# Nanobody substitutions against a RiboL-PSP-HEPN domain protein

The surface this nanobody covers lies on a bacterial RiboL-PSP-HEPN domain-containing protein. It is partly helical, mixing hydrophobic and charged side chains, and extends onto neighboring loops.

Target sequence: MNLENFQAQLETEREWRESEIRFLDNNQRALSNDNDRKLMRRAILCLIYAHIEGFVQFAFSLYVDEINKENLVCSDVKPAIAAAALHKEFNALRNIDMRSKLLKNSSSDDKYLRRFSRDIEFVENIGGFYSHPISIPESFIDTNNNVGKEVLEKLLFQVGLEYEDLKSIYSPLTRLLNVRNDIAHGKRKAGIEDKEYQIFLDCSRNIISSISGRLTTAYGSKEFLKIPSSKISAY

Starting nanobody: EVQLVESGGGLVQPGGSLTLSCAASGFTISTFDLAWYRQAPGKKRELVAYITSDGSTNYMKSVKGRFTISRDNAKNSVYLQMNSLRAEDTAVYYCAAWNLPRFLAYWGQGTLVTVSS

Here is the predicted structure of the unmutated complex.
Amino acid sequence: MNLENFQAQLETEREWRESEIRFLDNNQRALSNDNDRKLMRRAILCLIYAHIEGFVQFAFSLYVDEINKENLVCSDVKPAIAAAALHKEFNALRNIDMRSKLLKNSSSDDKYLRRFSRDIEFVENIGGFYSHPISIPESFIDTNNNVGKEVLEKLLFQVGLEYEDLKSIYSPLTRLLNVRNDIAHGKRKAGIEDKEYQIFLDCSRNIISSISGRLTTAYGSKEFLKIPSSKISAY
Amino acid sequence: EVQLVESGGGLVQPGGSLTLSCAASGFTISTFDLAWYRQAPGKKRELVAYITSDGSTNYMKSVKGRFTISRDNAKNSVYLQMNSLRAEDTAVYYCAAWNLPRFLAYWGQGTLVTVSS
Repeated sequence: MNLENFQAQLETEREWRESEIRFLDNNQRALSNDNDRKLMRRAILCLIYAHIEGFVQFAFSLYVDEINKENLVCSDVKPAIAAAALHKEFNALRNIDMRSKLLKNSSSDDKYLRRFSRDIEFVENIGGFYSHPISIPESFIDTNNNVGKEVLEKLLFQVGLEYEDLKSIYSPLTRLLNVRNDIAHGKRKAGIEDKEYQIFLDCSRNIISSISGRLTTAYGSKEFLKIPSSKISAY
Repeated sequence: EVQLVESGGGLVQPGGSLTLSCAASGFTISTFDLAWYRQAPGKKRELVAYITSDGSTNYMKSVKGRFTISRDNAKNSVYLQMNSLRAEDTAVYYCAAWNLPRFLAYWGQGTLVTVSS
């Protein structure tokens, strides 16, 4: 896929979500009773959050899917991308119930030996992983129904992208997440005031725009590729 | 003993076709991801095609539309159908098998494909 098609898919996803919010926003503005408007904004706020979460899930999944189509091997990419592609191996390494071939003839249930034998197998095969194809599993991208500052930074880190330059957009997102959670759990029954509601509308636009721009830039400049550097610290 | 054995290489004219086969023994491929790599003299080994255990495939750009990777779990084999062959496809082709949860990586010895008039 080329950069224009990548950007177009993100824009198509953004457009339908914003159109739905705009429809509901127009309907709440048309209500004559102030208490009815405040009550309807509770529902719209939950949808605003749902659209942030859905867009974030879509955008990061698209970025990973496009990396998978580049026919790369682990030695071609940043360590974060290689680690994502080796997710199953690292999970298996930590799985105490998986018995190593090295312990096949042992009746021992020693947890230390089971873990250590898997470490030995990893070391024996480590050289081969550089040639392993990049195929990041679909499940690697998970918003965990809790997209706040921490989850966004986690997702950026997981795909090898810097997250420091997005700090200015996070403050209202944390508040939006907390209010949505309070509404969902029945802890907040009060309506949403117009000023607060506008902050959350602006937040959704800013987050979606920033993530779309960040991933479009990352894809266009191929930030998933290994940096051509003499620095050994990348090990 | 675990082995991957490639066959089907040889001399072919430009525009011709070949089918490479890779027969696995000592293990079953059903849970493995399978790949074909190639290496031309003096060049870096490159990933040609990859097929997952669930059947998803991917190809390098220069072979997409000309090459097809397939697997036959019942015959414990993986194949590379190569059509519209070009001189730049000349290389030693290697079969590889990966089992991610088991940290297994198996490689074949290679089969030579020469595309020449």

Numbering runs sequentially along each chain and follows no antibody scheme. Nothing here was measured: every structure and every effect on binding is predicted. Each round changes the working design, the best so far, and a substitution carries forward only where stated.

## Round 1: Arg102Gln

Arg102, in the binder's CDR3, only grazes target Lys101 and Glu121. Predicted affinity for the Arg102Gln variant stays about the same. Glutamine finds no lasting partner, so the charge probably contributes little at this stage.

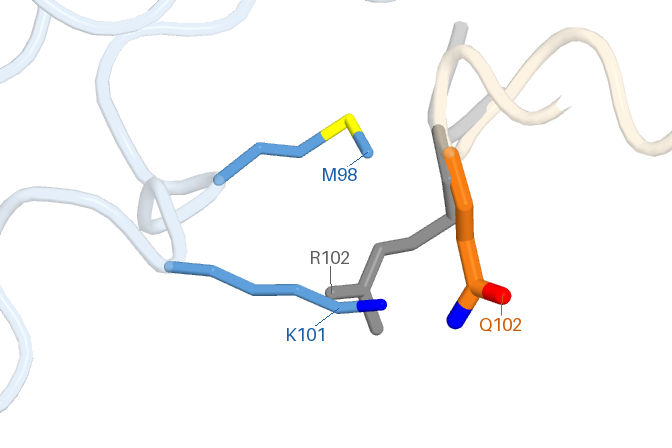
Arg102Gln near target Met98 and Lys101, with the old side chain gray, the new one orange and target residues blue. In every panel, a dashed line is a polar contact in that particular model; the text follows the consensus of the predictions, so the two can differ.

## Round 2: Trp98Ser

Trp98 of CDR3 lies against target Gly128, Ser131, His132 and Pro133, where a helix gives way to a loop. With Trp98Ser, the binder is expected to bind less tightly. No reliable pose emerges, but serine presumably cannot cover the surface that the broad indole did.

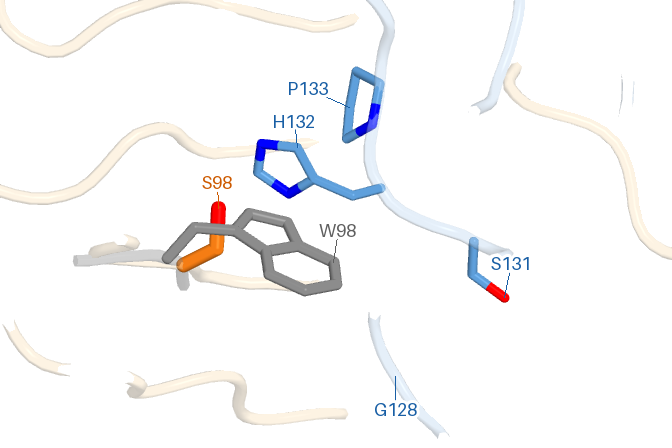
Trp98Ser with target Gly128, Ser131, His132 and Pro133.

## Round 3: Asp54Ser

Asp54 of CDR2 has no persistent contact with the target. By the model's reckoning, Asp54Ser is about as good a binder as the working design. Serine makes no lasting contact either, suggesting that the position lies outside the interface.

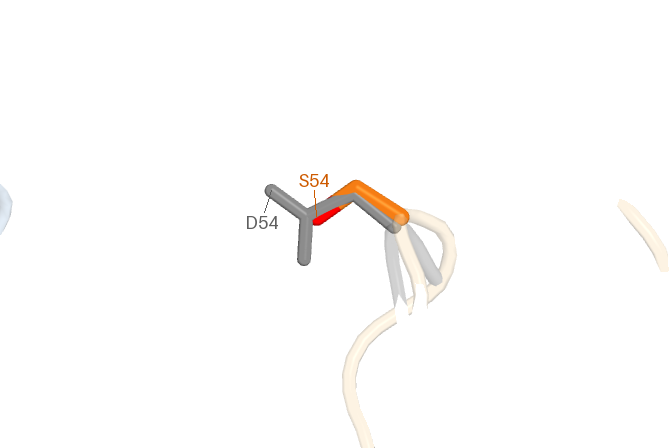
Asp54Ser, with no target residue near enough to draw.

## Round 4: Asn58Thr

Asn58 of CDR2 hydrogen-bonds to the backbone of target Asn68 and rests against Lys69. Introducing Asn58Thr decreases predicted affinity. The variant cannot be placed with confidence, though the shorter, branched threonine may fail to reach that backbone.

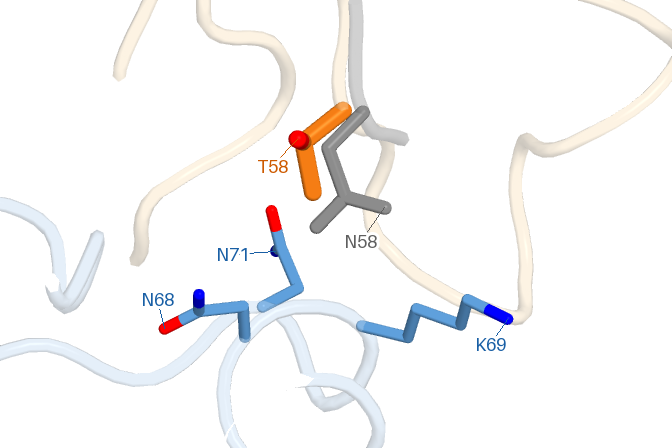
Asn58Thr with target Asn68, Lys69 and Asn71.

## Round 5: Tyr59Trp

Tyr59 of CDR2 just brushes target Asn71. In the modelled complex, Tyr59Trp binds less favorably than the working design. Its pose is uncertain, and the faint original contact does not explain the loss; the larger ring may be hard to accommodate.

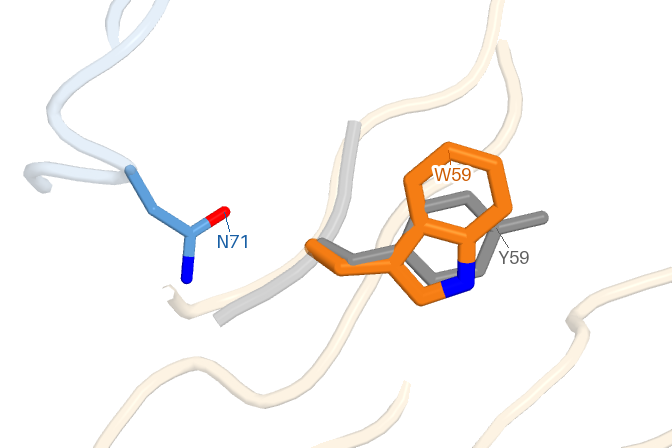
Tyr59Trp beside target Asn71.

## Round 6: Trp98Phe

Binder Trp98 spreads its fused rings over target Gly128, Ser131, His132 and Pro133. Following Trp98Phe, predicted binding is reduced. There is no dependable pose to inspect, but aromatic character alone seems insufficient here.

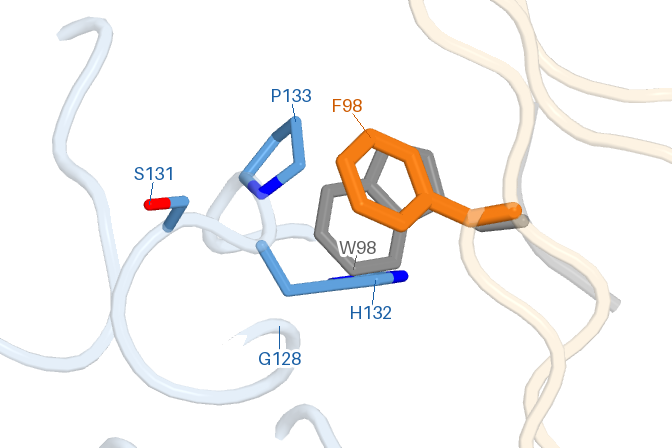
Trp98Phe with target Gly128, Ser131, His132 and Pro133.

## Round 7: Pro101Phe

Pro101 of CDR3 makes only glancing contact with target Ala92 and Met98. Predicted affinity for Pro101Phe goes up, and it becomes the working design.

The new ring packs against target Met98, whose flexible, sulfur-bearing side chain suits aromatic partners. Elsewhere, binder Tyr50 gains a hydrogen bond to the backbone of target Ile134 and binder Phe103 reaches target Leu86, while binder Leu100 loses its packing against target Glu89 and His132. The gain could reflect both added nonpolar contact and a resettled loop.

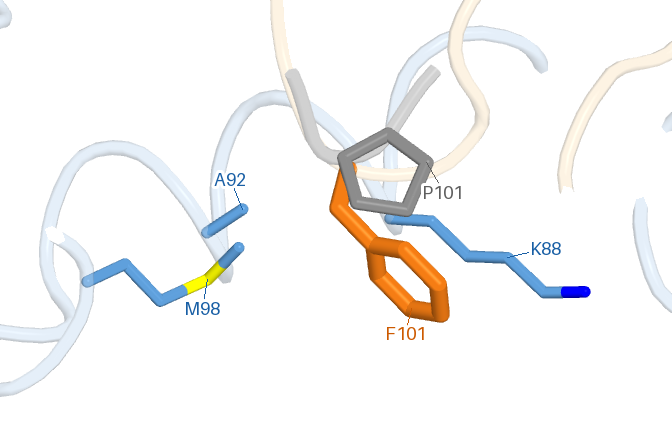
Pro101Phe with target Lys88, Ala92 and Met98.

## Round 8: Tyr50His

Tyr50 of CDR2 sits against target Pro133 and Ser135 and hydrogen-bonds to the Ile134 backbone. With Tyr50His, the binder is expected to bind more tightly, so the substitution is kept.

Histidine retains only the Pro133 packing, and binder Phe103 lets go of target Leu86. These losses do not explain the improvement, although a smaller ring may fit more easily beside the target loop.

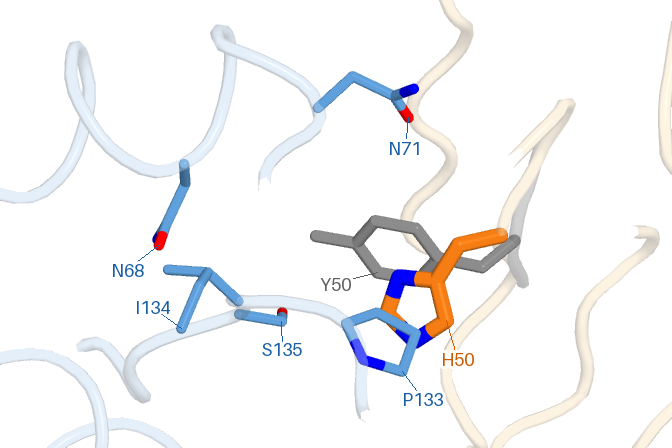
Tyr50His with target Asn68, Asn71, Pro133, Ile134 and Ser135.

## Round 9: Tyr59Ser

Binder Tyr59 still only skims target Asn71. The model rates Tyr59Ser about level with the working design. Serine keeps the same marginal contact, so the ring appears dispensable.

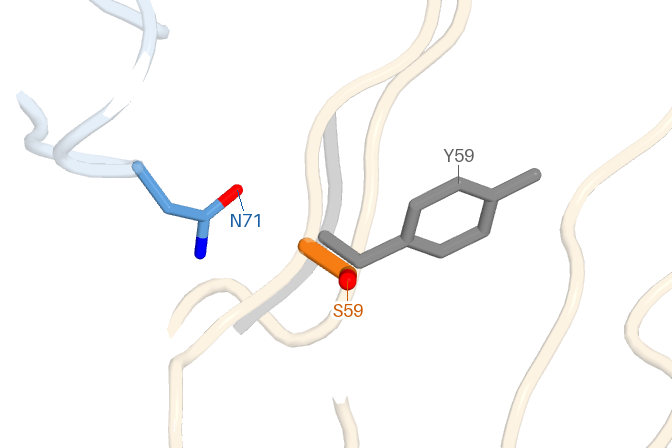
Tyr59Ser beside target Asn71.

## Round 10: Phe103Thr

Phe103 of CDR3 nestles among the target's helical residues Glu89, Phe90, Leu93, Phe122 and Phe129, with its backbone hydrogen-bonded to Asn125. Introducing Phe103Thr sharply decreases predicted affinity. No trustworthy pose results; a small, polar threonine probably leaves this largely hydrophobic pocket unfilled.

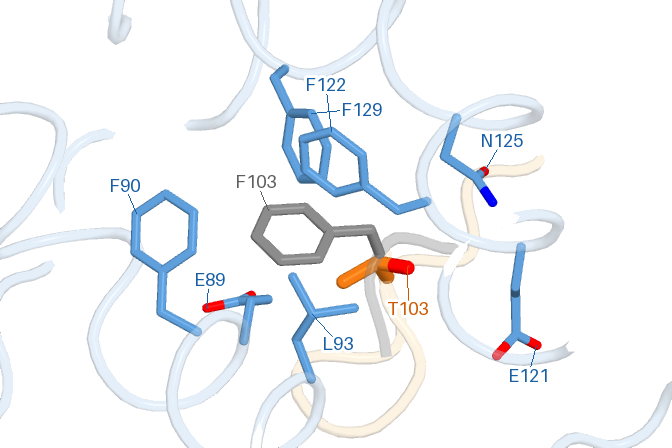
Phe103Thr with target Glu89, Phe90, Leu93, Phe122, Asn125 and Phe129.

## Round 11: Trp98His

Binder Trp98 now touches target Phe129 as well as Gly128, Ser131, His132 and Pro133. In the computed complex, Trp98His binds less favorably than the working design. Histidine holds on to His132 and Pro133 but loses the helical residues, probably because its ring is too small to span both parts.

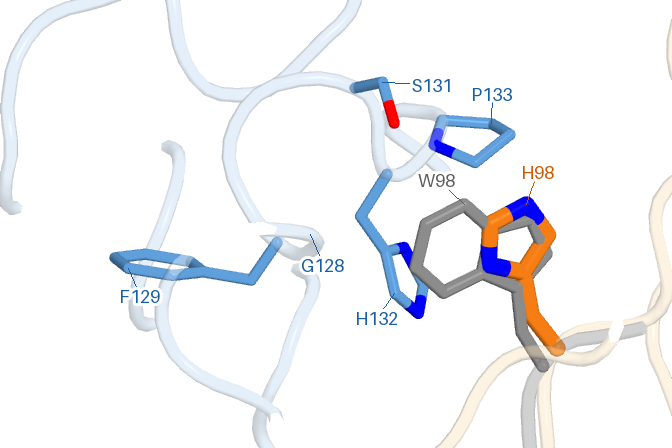
Trp98His with target Gly128, Phe129, Ser131, His132 and Pro133.

## Round 12: Tyr59Asp

Binder Tyr59 lies at the rim, just within reach of target Asn71. Following Tyr59Asp, predicted binding is reduced.

The pose shifts: aspartate grazes target Lys69, binder Met60 meets target Asn71, and binder Lys61 packs and forms a salt bridge with target Glu70. Those added contacts do not account for the loss. Perhaps a carboxylate is costly to desolvate here.

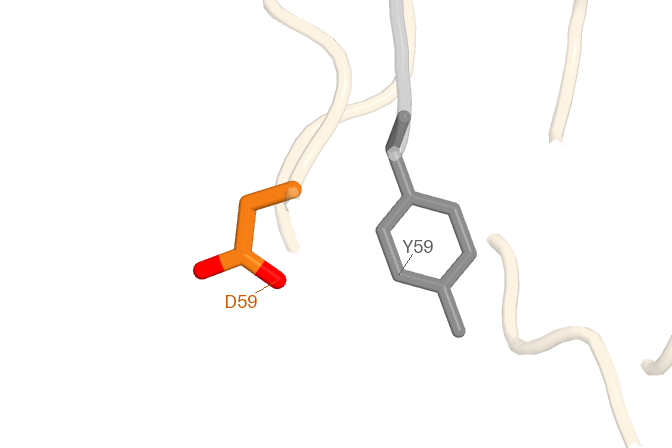
Tyr59Asp, with the old binder overlaid on the new pose and no target residue near enough to draw.

## Round 13: Asp33Leu

Asp33 of CDR1 has no stable partner on the target. Predicted affinity for Asp33Leu rises, and it joins the working design. Leucine packs against target Pro133, alongside binder His50 and Trp98. A hydrocarbon side chain likely suits the nonpolar proline ring better than a charge does.

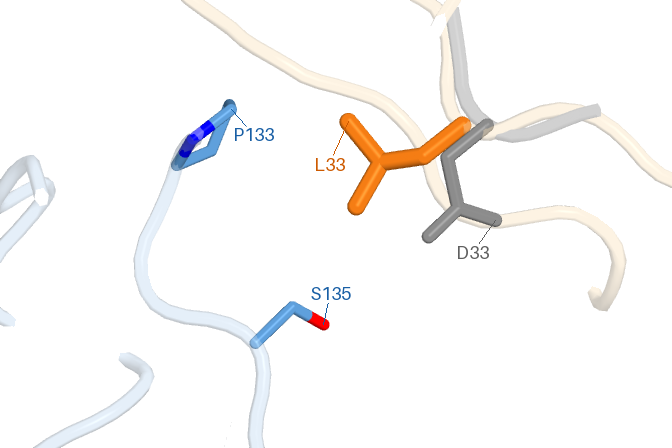
Asp33Leu with target Pro133 and Ser135.

## Round 14: Trp98His alongside Leu33

With Leu33 in place, binder Trp98 still covers target Gly128, Phe129 and Ser131 through Pro133. With Trp98His, this binder is expected to bind far less tightly.

Again only His132 and Pro133 stay in contact. Binder Leu100 gains a hydrogen bond with target Glu89, backbone to backbone, but binder Phe103 loses target Phe129. The indole may therefore also help seat Phe103.

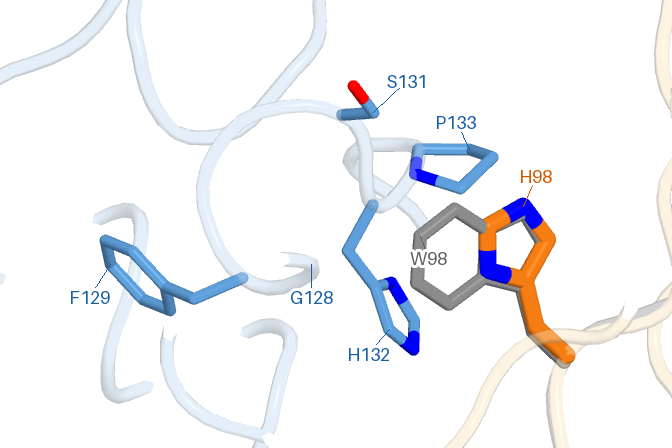
Trp98His with target Gly128, Phe129, Ser131, His132 and Pro133.

## Round 15: Leu100Pro

Leu100 of CDR3 now lightly touches target Lys88 and Glu89. By the model's reckoning, Leu100Pro is a stronger binder than the working design and replaces it.

Proline's own contacts are just as faint, but binder Phe103 now reaches target Ile126. Since proline restricts the backbone, it may hold CDR3 in a shape suited to the pocket.

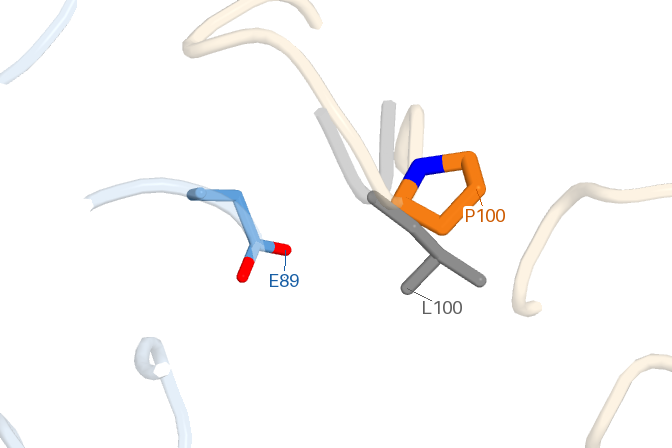
Leu100Pro beside target Glu89.

## Round 16: Trp98Gln

Binder Trp98 continues to bridge target Gly128, Phe129 and Ser131 in the helix and His132 and Pro133 in the loop. Introducing Trp98Gln greatly decreases predicted affinity. Glutamine keeps only His132, and binder Phe103 trades target Ile126 for Leu86. A flexible amide is apparently a poor replacement for a wide, flat ring.

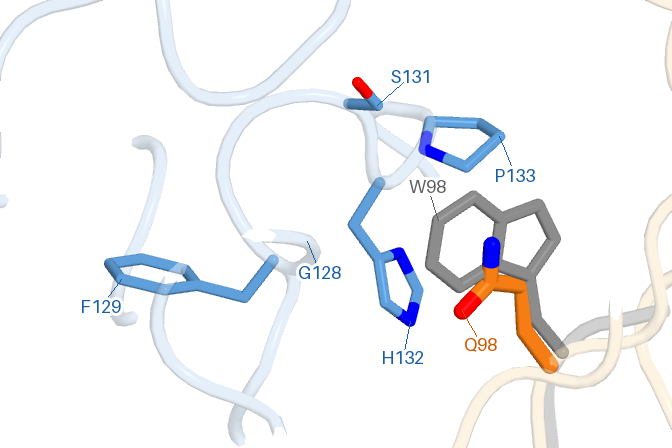
Trp98Gln with target Gly128, Phe129, Ser131, His132 and Pro133.

## Round 17: Phe101Tyr

Binder Phe101 now leans on target Lys88. In the modelled complex, Phe101Tyr binds about as favorably as the working design, so phenylalanine stays. Tyrosine contacts both Lys88 and Met98 on the target, yet its hydroxyl seems to add nothing beyond what the ring provides.

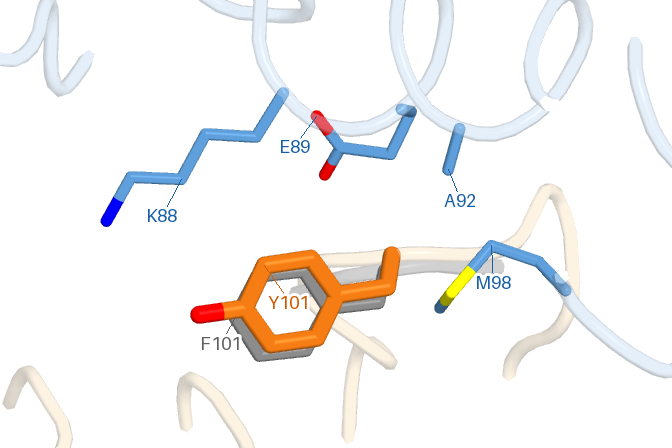
Phe101Tyr with target Lys88, Glu89, Ala92 and Met98.

## Asp33Leu, Tyr50His, Leu100Pro and Pro101Phe together

The best design carries these four substitutions. It is predicted to bind far better than the starting nanobody, with a confidently modelled interface.

Final nanobody: EVQLVESGGGLVQPGGSLTLSCAASGFTISTFLLAWYRQAPGKKRELVAHITSDGSTNYMKSVKGRFTISRDNAKNSVYLQMNSLRAEDTAVYYCAAWNPFRFLAYWGQGTLVTVSS

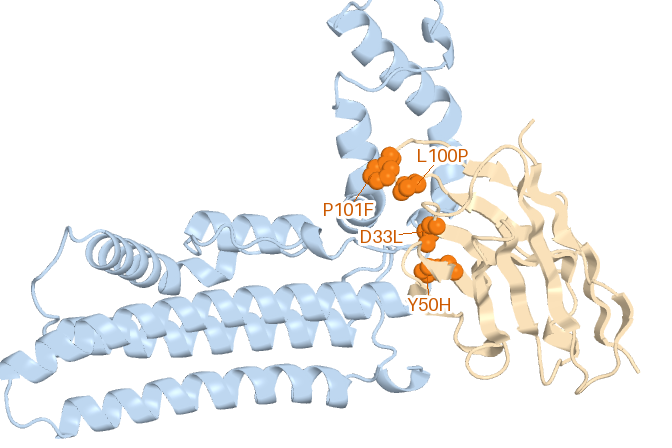
The final complex, with the target pale blue, the binder pale orange and the side chains that differ from the start as orange spheres.

## What this target wants

The predictions favor two aromatic anchors in CDR3. Tryptophan at 98 spans the target's helix-to-loop junction, and every replacement tried fares worse. Phenylalanine at 103 occupies the pocket lined by target Phe90, Leu93, Phe122, Ile126 and Phe129. They also favor proline at binder position 100, probably for loop shape, and phenylalanine or tyrosine at 101.

Around target Pro133, the favored binder residues are leucine at 33 and histidine at 50. The framework contributes too, though it is never varied: Leu47 meets target Asn71, Val73 and Pro133, while Tyr37, Arg45 and Trp107 gather around target Ser131.

The predictions argue against shrinking either anchor, against threonine at binder position 58, and against tryptophan or aspartate at 59. Serine is tolerated at 54 and 59. Glutamine is tolerated at 102 in the starting nanobody, but that may not transfer to the final design, where binder Arg102 forms a modelled salt bridge with target Glu121.